A tryptophan is the only aromatic residue in the site targeted here, a mostly helical surface on a ryanodine receptor Ryr domain-containing protein from a Pseudomonadota bacterium. The starting binder is an 89-residue miniprotein. All structures and binding effects below come from computation, not experiment.

Target: MTEKENNLLEEISKLIHDEWVEWAQQIEHEVADDRKARWQTVYCDYEDLSEEMKEKDRVYGRKVLSMLKDRGIL

Starting binder: GVIEKLKKGIKIIKKALAKVENPKDKKYLFEILLAAKIILLIPKKGEADYKKALELIIEIIKKAIENGNVNKKSFKELLEFFEEIKKKV

Here is the predicted structure of the unmutated complex.
């Protein structure tokens, strides 16, 4: 991947994570305590995640990037 | 232009997400929100085809109206909003 594509991958991965955290915080009162506890371990900005956790978001980010290319948006 | 109108669309969708209770409304609004935000991440130097990007957003809205059990009046208004943006691209 090019430097531009790597930068876009990181921004997409960040967006996915940060939006998920915002959503999870809004509905956490509706989920079971064990699920809520697991969620809290990643309640931070994408930049503060371990590389292992960032890589989980990058899996989704790569799928989004591939879809954008397939549809001719990129 | 298109960037400012997309940002306006994002604000509208975020306000709607705060108010809607129907899970199908939430699901599709969240998908549209993400799509609009991702499009804004793409560099402006002609690397993105905004017309095709807006077609993706419109496709999601049309699927929601057709098969999604959403508030159709609200989603048709959203459809008109994004179709108007696409006309100017």
């Amino acid at each position: 991947m090019t430097e531009k594509e790597n930068n876009l991958l990181e921004e997409i991965s960040k967006l996915i994570h940060d939006e998920w955290v915002e959503w999870a915080q809004q509905i956490e009162h509706e989920v079971a305590d064990d699920r809520k506890a697991r969620w809290q371990t990643v309640y931070c900005d994408y930049e503060d995640l371990s590389e292992e956790m960032k890589e989980k978001d990058r899996v989704y980010g790569r799928k989004v990037l591939s879809m954008l290319k397939d549809r001719g948006i990129l | 232009g298109v960037i400012e109108k997309l940002k306006k669309g994002i604000k509208i969708i975020k306000k709607a997400l705060a108010k809607v209770e129907n899970p199908k409304d939430k699901k599709y609004l969240f998908e549209i929100l993400l799509a609009a935000k991702i499009i804004l991440l793409i560099p402006k130097k002609g690397e993105a085809d905004y017309k095709k990007a807006l077609e993706l957003i419109i496709e999601i809205i049309k699927k929601a109206i057709e098969n999604g059990n959403v508030n159709k009046k609200s989603f048709k208004e959203l459809l008109e909003f994004f179709e108007e943006i696409k006309k100017k691209v």

In the starting model, the binder's second helix lies against target E11, I12, L15 and E19, while its third helix and the preceding loop meet the target's C-terminal stretch. Each variant makes substitutions in the running best, initially this starting binder.

Q: What does K14->S + F30->H + A53->Q do, with one substitution in each of the first three helices?

A: The variant ranks worse and yields no reliable pose. Binder K14 only grazed target E22, F30 rested on target E19, and A53 sat against target I73. Glutamine may be too bulky for alanine's spot, but the three effects cannot be separated.

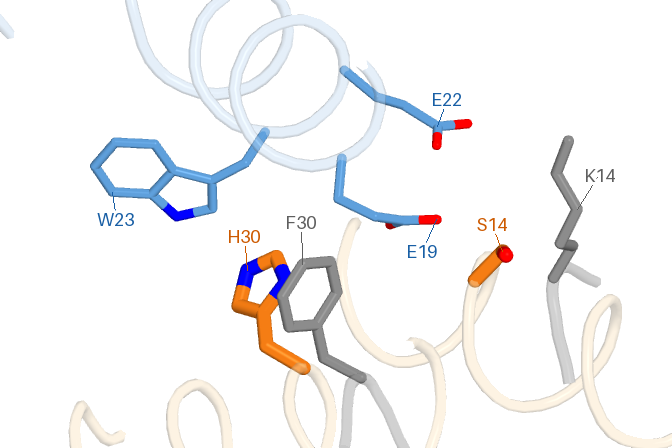
F30->H and K14->S near target E19, E22 and W23, with old side chains gray, new ones orange and target residues blue. Each close-up shows one of several predicted models, with close polar atoms joined by dashes; the text counts only contacts that most of the models share.

Q: How does K37->N + I42->M + L56->D fare?

A: Predicted binding is weaker, and the complex cannot be modelled with confidence. Binder K37 formed a salt bridge with target E19, which neutral asparagine cannot do. Binder I42 touched target L74, and L56 lay against target M67, R71 and I73. Any of these changes could matter.

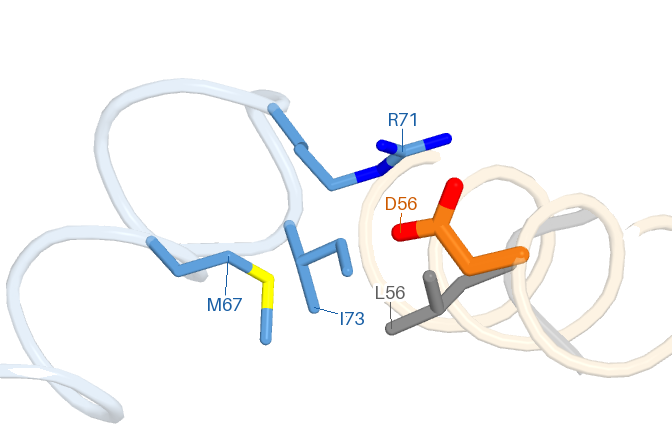
L56->D near target M67, R71 and I73, with the variant laid onto the earlier design's pose.

Q: What about L56->D alone?

A: This also ranks worse, so one substitution is enough to lose a trustworthy pose. Although target R71 offers a positive charge, the leucine was packing against it and against hydrophobic M67 and I73. A short, charged aspartate probably covers that patch poorly and is costly to shield from water.

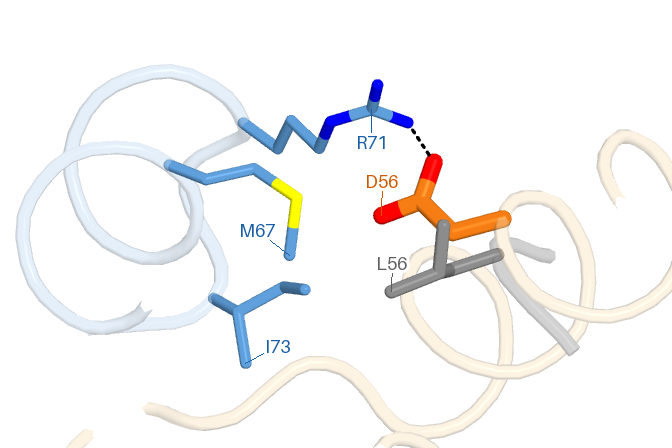
L56->D beside target M67, R71 and I73.

Q: What happens with D49->N, in the loop before the third helix?

A: Predicted binding is about the same, and the running best stays. The asparagine no longer packs against target I73 but keeps the hydrogen bond to it. That bond joins backbone to backbone, which may explain why the side chain's charge is dispensable.

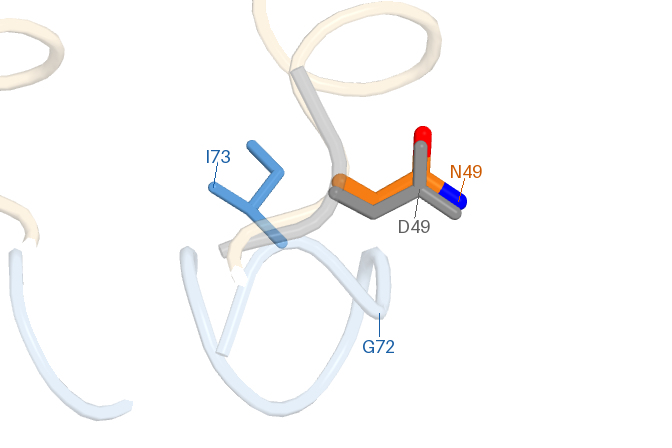
D49->N next to target G72 and I73.

Q: And E47->Q + A48->V + K52->R, in and just after that loop?

A: The ranking hardly moves, so none is kept. Binder Q47 gives up the salt bridge to target K4 and only brushes target I73 and L74. Binder V48 is as marginal as the alanine was, and R52 rests on target G72 as the lysine did. The salt bridge seems inessential.

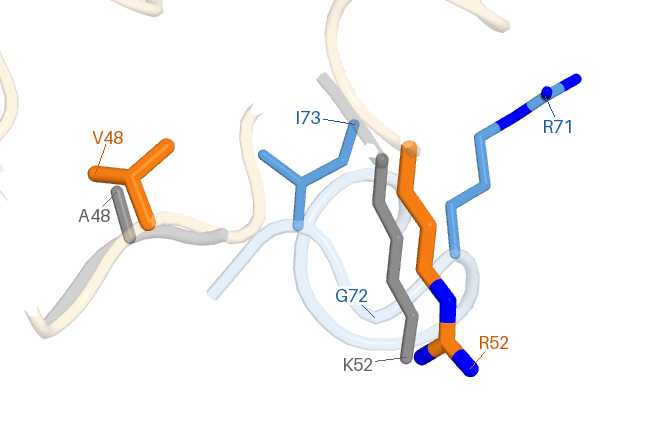
K52->R and A48->V near target R71, G72 and I73.

Q: What comes of I38->Q + L41->I + I42->F, clustered on the second helix?

A: The result ranks worse, with no dependable pose. Binder I38 contacted target I12 and V64, L41 covered target E11, I12 and L15, and I42 met target L74. Adding a polar group, an earlier branch and a large ring together plausibly spoils this largely hydrophobic fit.

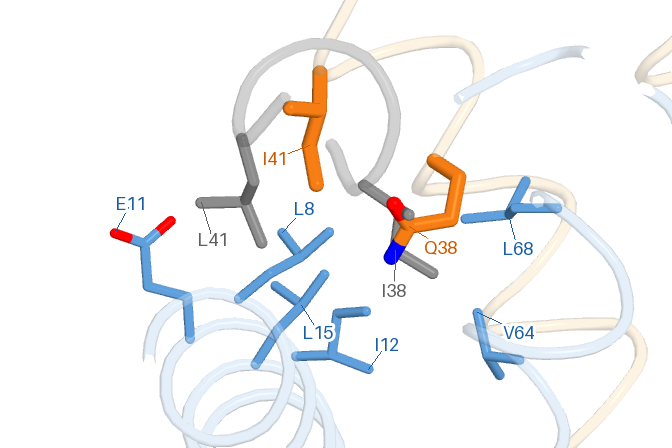
I38->Q and L41->I among target L8, E11, I12, L15, V64 and L68.

Q: How does K27->Y + F30->S + E59->D compare?

A: Predicted binding is stronger, and this becomes the running best. Binder position 27 has no lasting target contact before or after, S30 gives up the phenylalanine's contact with target E19, and the shorter D59 still pairs with target R71. These contacts do not explain the gain, though they show the ring at position 30 can be spared.

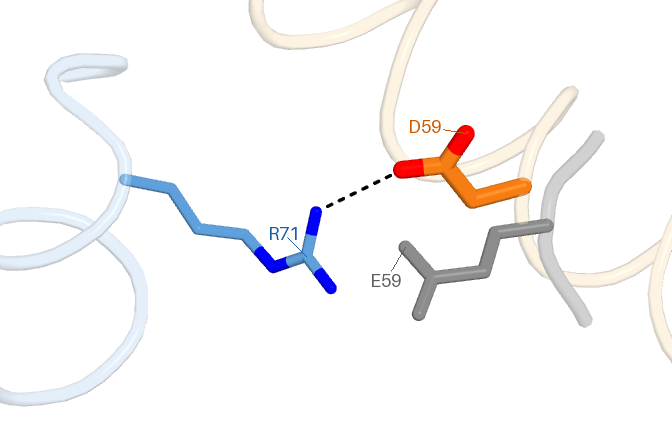
E59->D beside target R71.

Q: What is the effect of P23->L + I32->V + K52->R?

A: It ranks worse. Binder L23 just reaches target E30, position 32 remains without a steady partner, and R52 stays on target G72. Elsewhere, binder K37 gains packing against target E19 while D49 loses its packing against target I73. Such small shifts offer no clear cause.

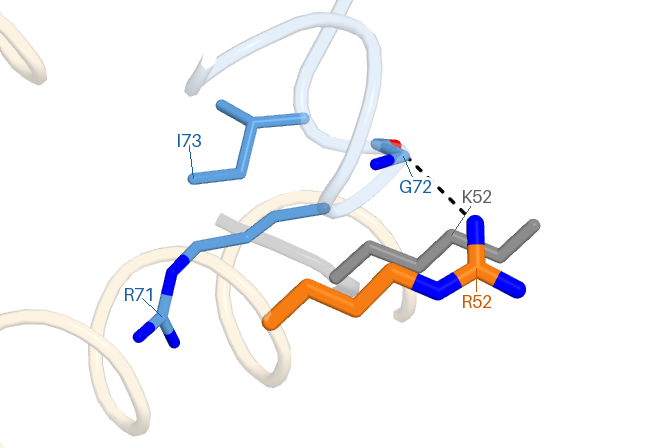
K52->R near target R71, G72 and I73.

Q: Where does I42->T + D49->E + D59->L lead?

A: Predicted binding is far weaker, and no convincing pose emerges. All three original residues engaged the target's C-terminal stretch, at L74, I73 and R71 respectively. Threonine brings a hydroxyl to a hydrophobic contact, and leucine cannot form a salt bridge. Either could hurt, as could the longer glutamate in the loop.

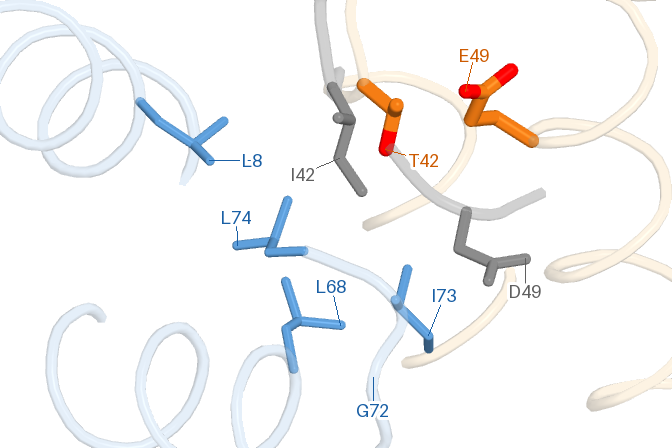
I42->T and D49->E near target L8, L68, G72, I73 and L74.

Q: What about I42->V + D49->H?

A: This pair ranks worse. The smaller binder V42 still touches target L74. Binder H49 hydrogen-bonds to the backbone of target I73, but the original backbone-to-backbone bond and packing are gone. Less hydrophobic bulk or altered loop geometry might be responsible.

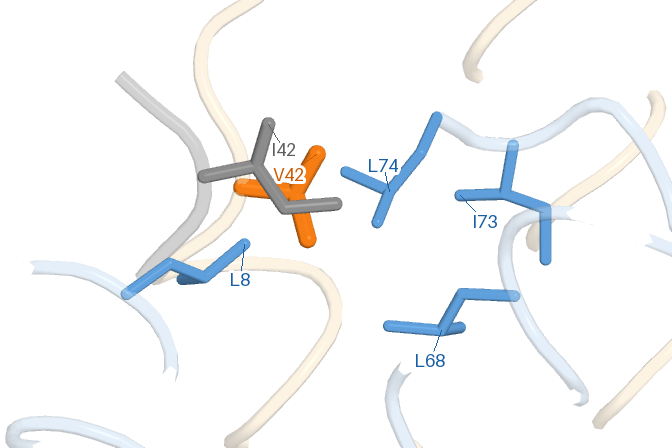
I42->V facing target L8, L68, I73 and L74.

Q: What does I42->L do by itself?

A: The variant ranks better and takes over as the running best. Binder L42 packs against target I73 instead of L74, and neighbouring binder P43 picks up L74. Leucine is the same size as isoleucine but branches farther from the backbone and favors helices more, so shape or helix stability probably accounts for the gain.

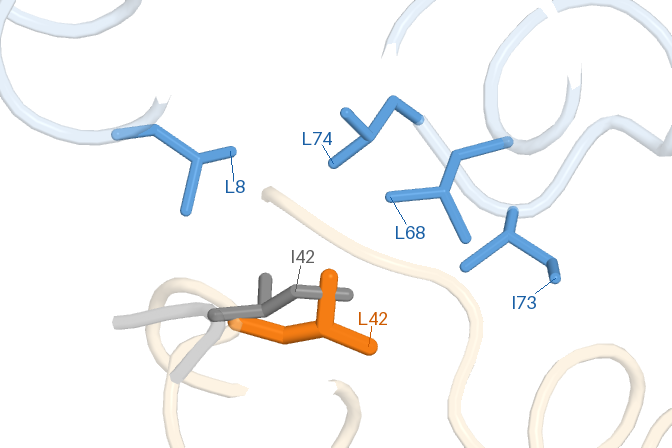
I42->L facing target L8, L68, I73 and L74.

Q: How does K26->I + A53->G turn out?

A: It ranks far worse, without a credible pose. Binder K26 had no steady target contact, whereas A53 touched target I73. Glycine removes that methyl group and tends to destabilize helices, making it the likelier cause, though it is not tested alone.

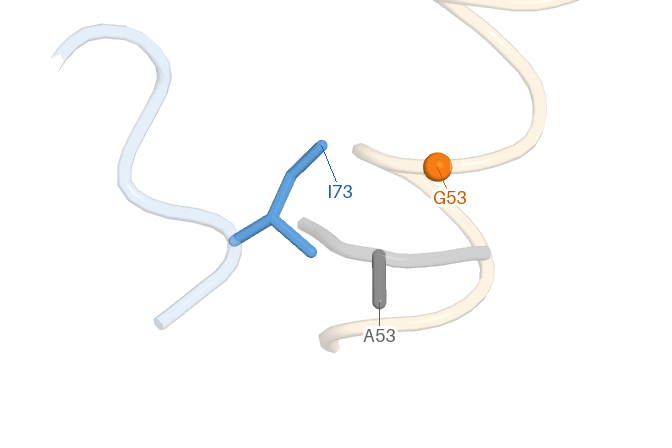
A53->G beside target I73.

Q: And L17->K + P23->L + K26->I, where the first two helices meet?

A: Predicted binding strengthens, giving a new running best. Three positions that lacked steady contacts now have them. Binder K17 lies against target Q26 and makes a backbone hydrogen bond with it, binder L23 meets target I27 and E30, and binder I26 meets target Q26 and I27. This new patch seems to outweigh the packing lost between binder I38 and target V64, and between binder L42 and target I73.

Both P23->L and K26->I appeared earlier in losing variants, so they may need each other or K17, or their earlier companions may have done the harm.

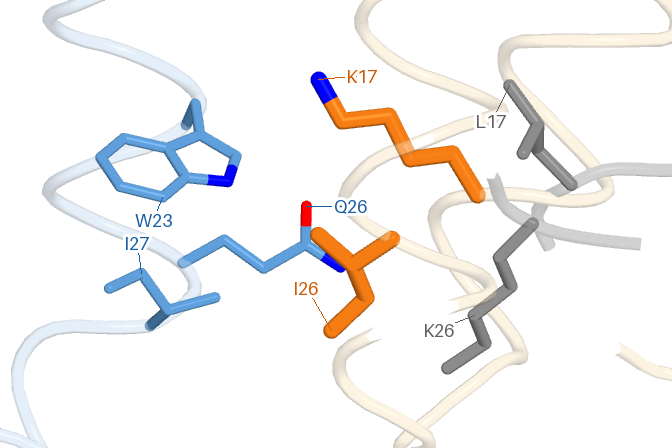
L17->K and K26->I near target W23, Q26 and I27.

Q: What follows from I39->V + K52->R?

A: The pair ranks better and is carried forward. Binder position 39 makes no steady contact in either form, and R52 sits on target G72 just as the lysine did, so the contacts leave the gain unexplained. K52->R has now appeared in unchanged, worse and better variants, never alone.

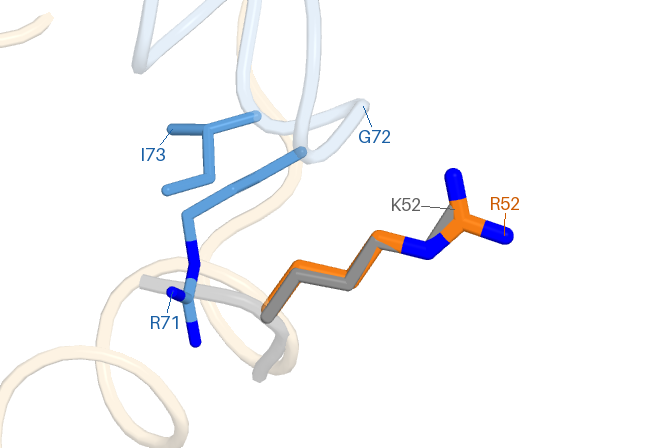
K52->R alongside target R71, G72 and I73.

Q: How does K37->E + I38->V + R52->K compare?

A: Predicted binding falls sharply. Binder E37 still touches target L15, but it puts a negative charge beside target E19, where the lysine made a salt bridge. That repulsion is the likeliest explanation. Binder V38 packs against target L68, which the isoleucine only skimmed, and K52 stays on target G72. Binder K17 stops packing on target Q26 and pairs with target E19 and E22, evidently without making up the loss.

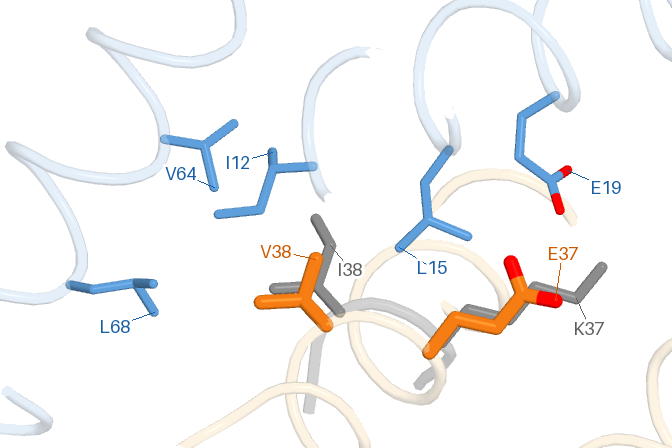
K37->E and I38->V near target I12, L15, E19, V64 and L68.

Q: What does E47->Y do in the loop?

A: The ranking is essentially unchanged, and the tyrosine is not kept. It packs against target K4 in place of the glutamate's salt bridge, while binder L34 gains contact with target I16. As with the earlier glutamine, this position appears not to need a charge.

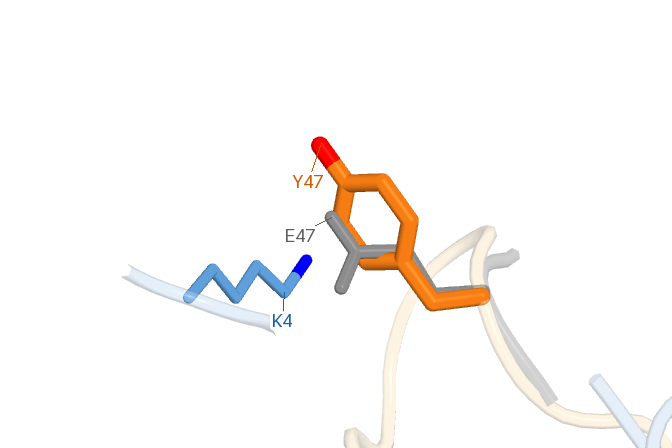
E47->Y beside target K4.

Q: What is the result of P43->V + I60->T + G68->P?

A: This variant ranks better and becomes the running best. None of the new residues holds a steady target contact, and binder V43 gives up the proline's contact with target L74. The second helix's contacts shift, however: binder L33, L34 and I38 gain packing on target E19, I16 and L68 respectively, while binder L41 loses target I12. The benefit may be indirect, through how the binder folds and seats that helix.

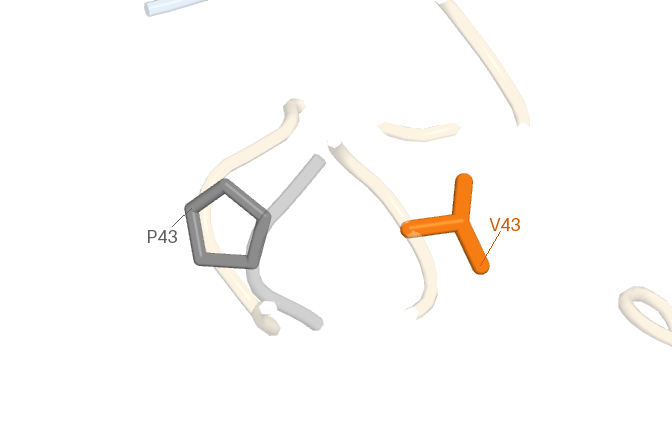
P43->V with the old binder laid onto the new pose and no target residue close enough to be drawn.

That variant is the best overall, ranking far better than the start with a confidently predicted interface. It carries L17->K + P23->L + K26->I + K27->Y + F30->S + I39->V + I42->L + P43->V + K52->R + E59->D + I60->T + G68->P.

Final binder: GVIEKLKKGIKIIKKAKAKVENLKDIYYLSEILLAAKIVLLLVKKGEADYKRALELIIDTIKKAIENPNVNKKSFKELLEFFEEIKKKV

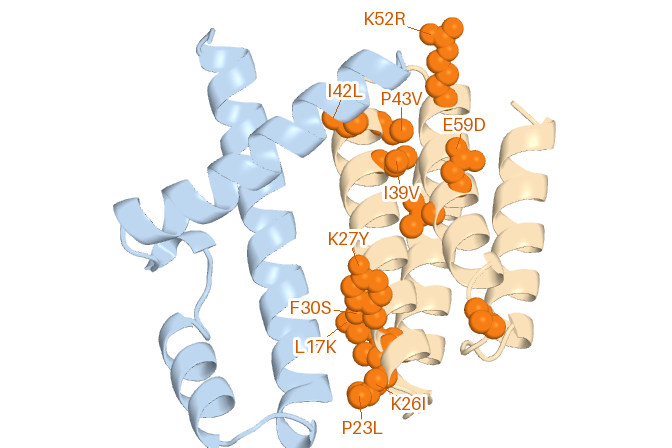
The whole final complex, with the target pale blue, the binder pale orange and side chains that differ from the start as orange spheres.

For this target, the predictions favor a hydrophobic helix face bordered by complementary charges. Binder L34, I38, L41 and L42 together cover target L8, L15, I16, L68 and L74, with leucine preferred over isoleucine at position 42. Binder L56 supplies a hydrophobic partner for target M67, R71 and I73. At the other end, binder L23 and I26 meet target I27, and the small S30 rests against the tryptophan, target W23.

Around that core, the models pair binder K17 and K37 with target E19, binder K45 with target E11, and binder D59 with target R71. Binder position 49 holds target I73 through its backbone and accepts aspartate or asparagine, while position 47 is tolerant.

The clearest thing to avoid is aspartate at binder position 56. On evidence from combined substitutions, the predictions also disfavor an acid at 37, polar residues at 38 or 42, glycine or glutamine at 53, and losing the acid at 59.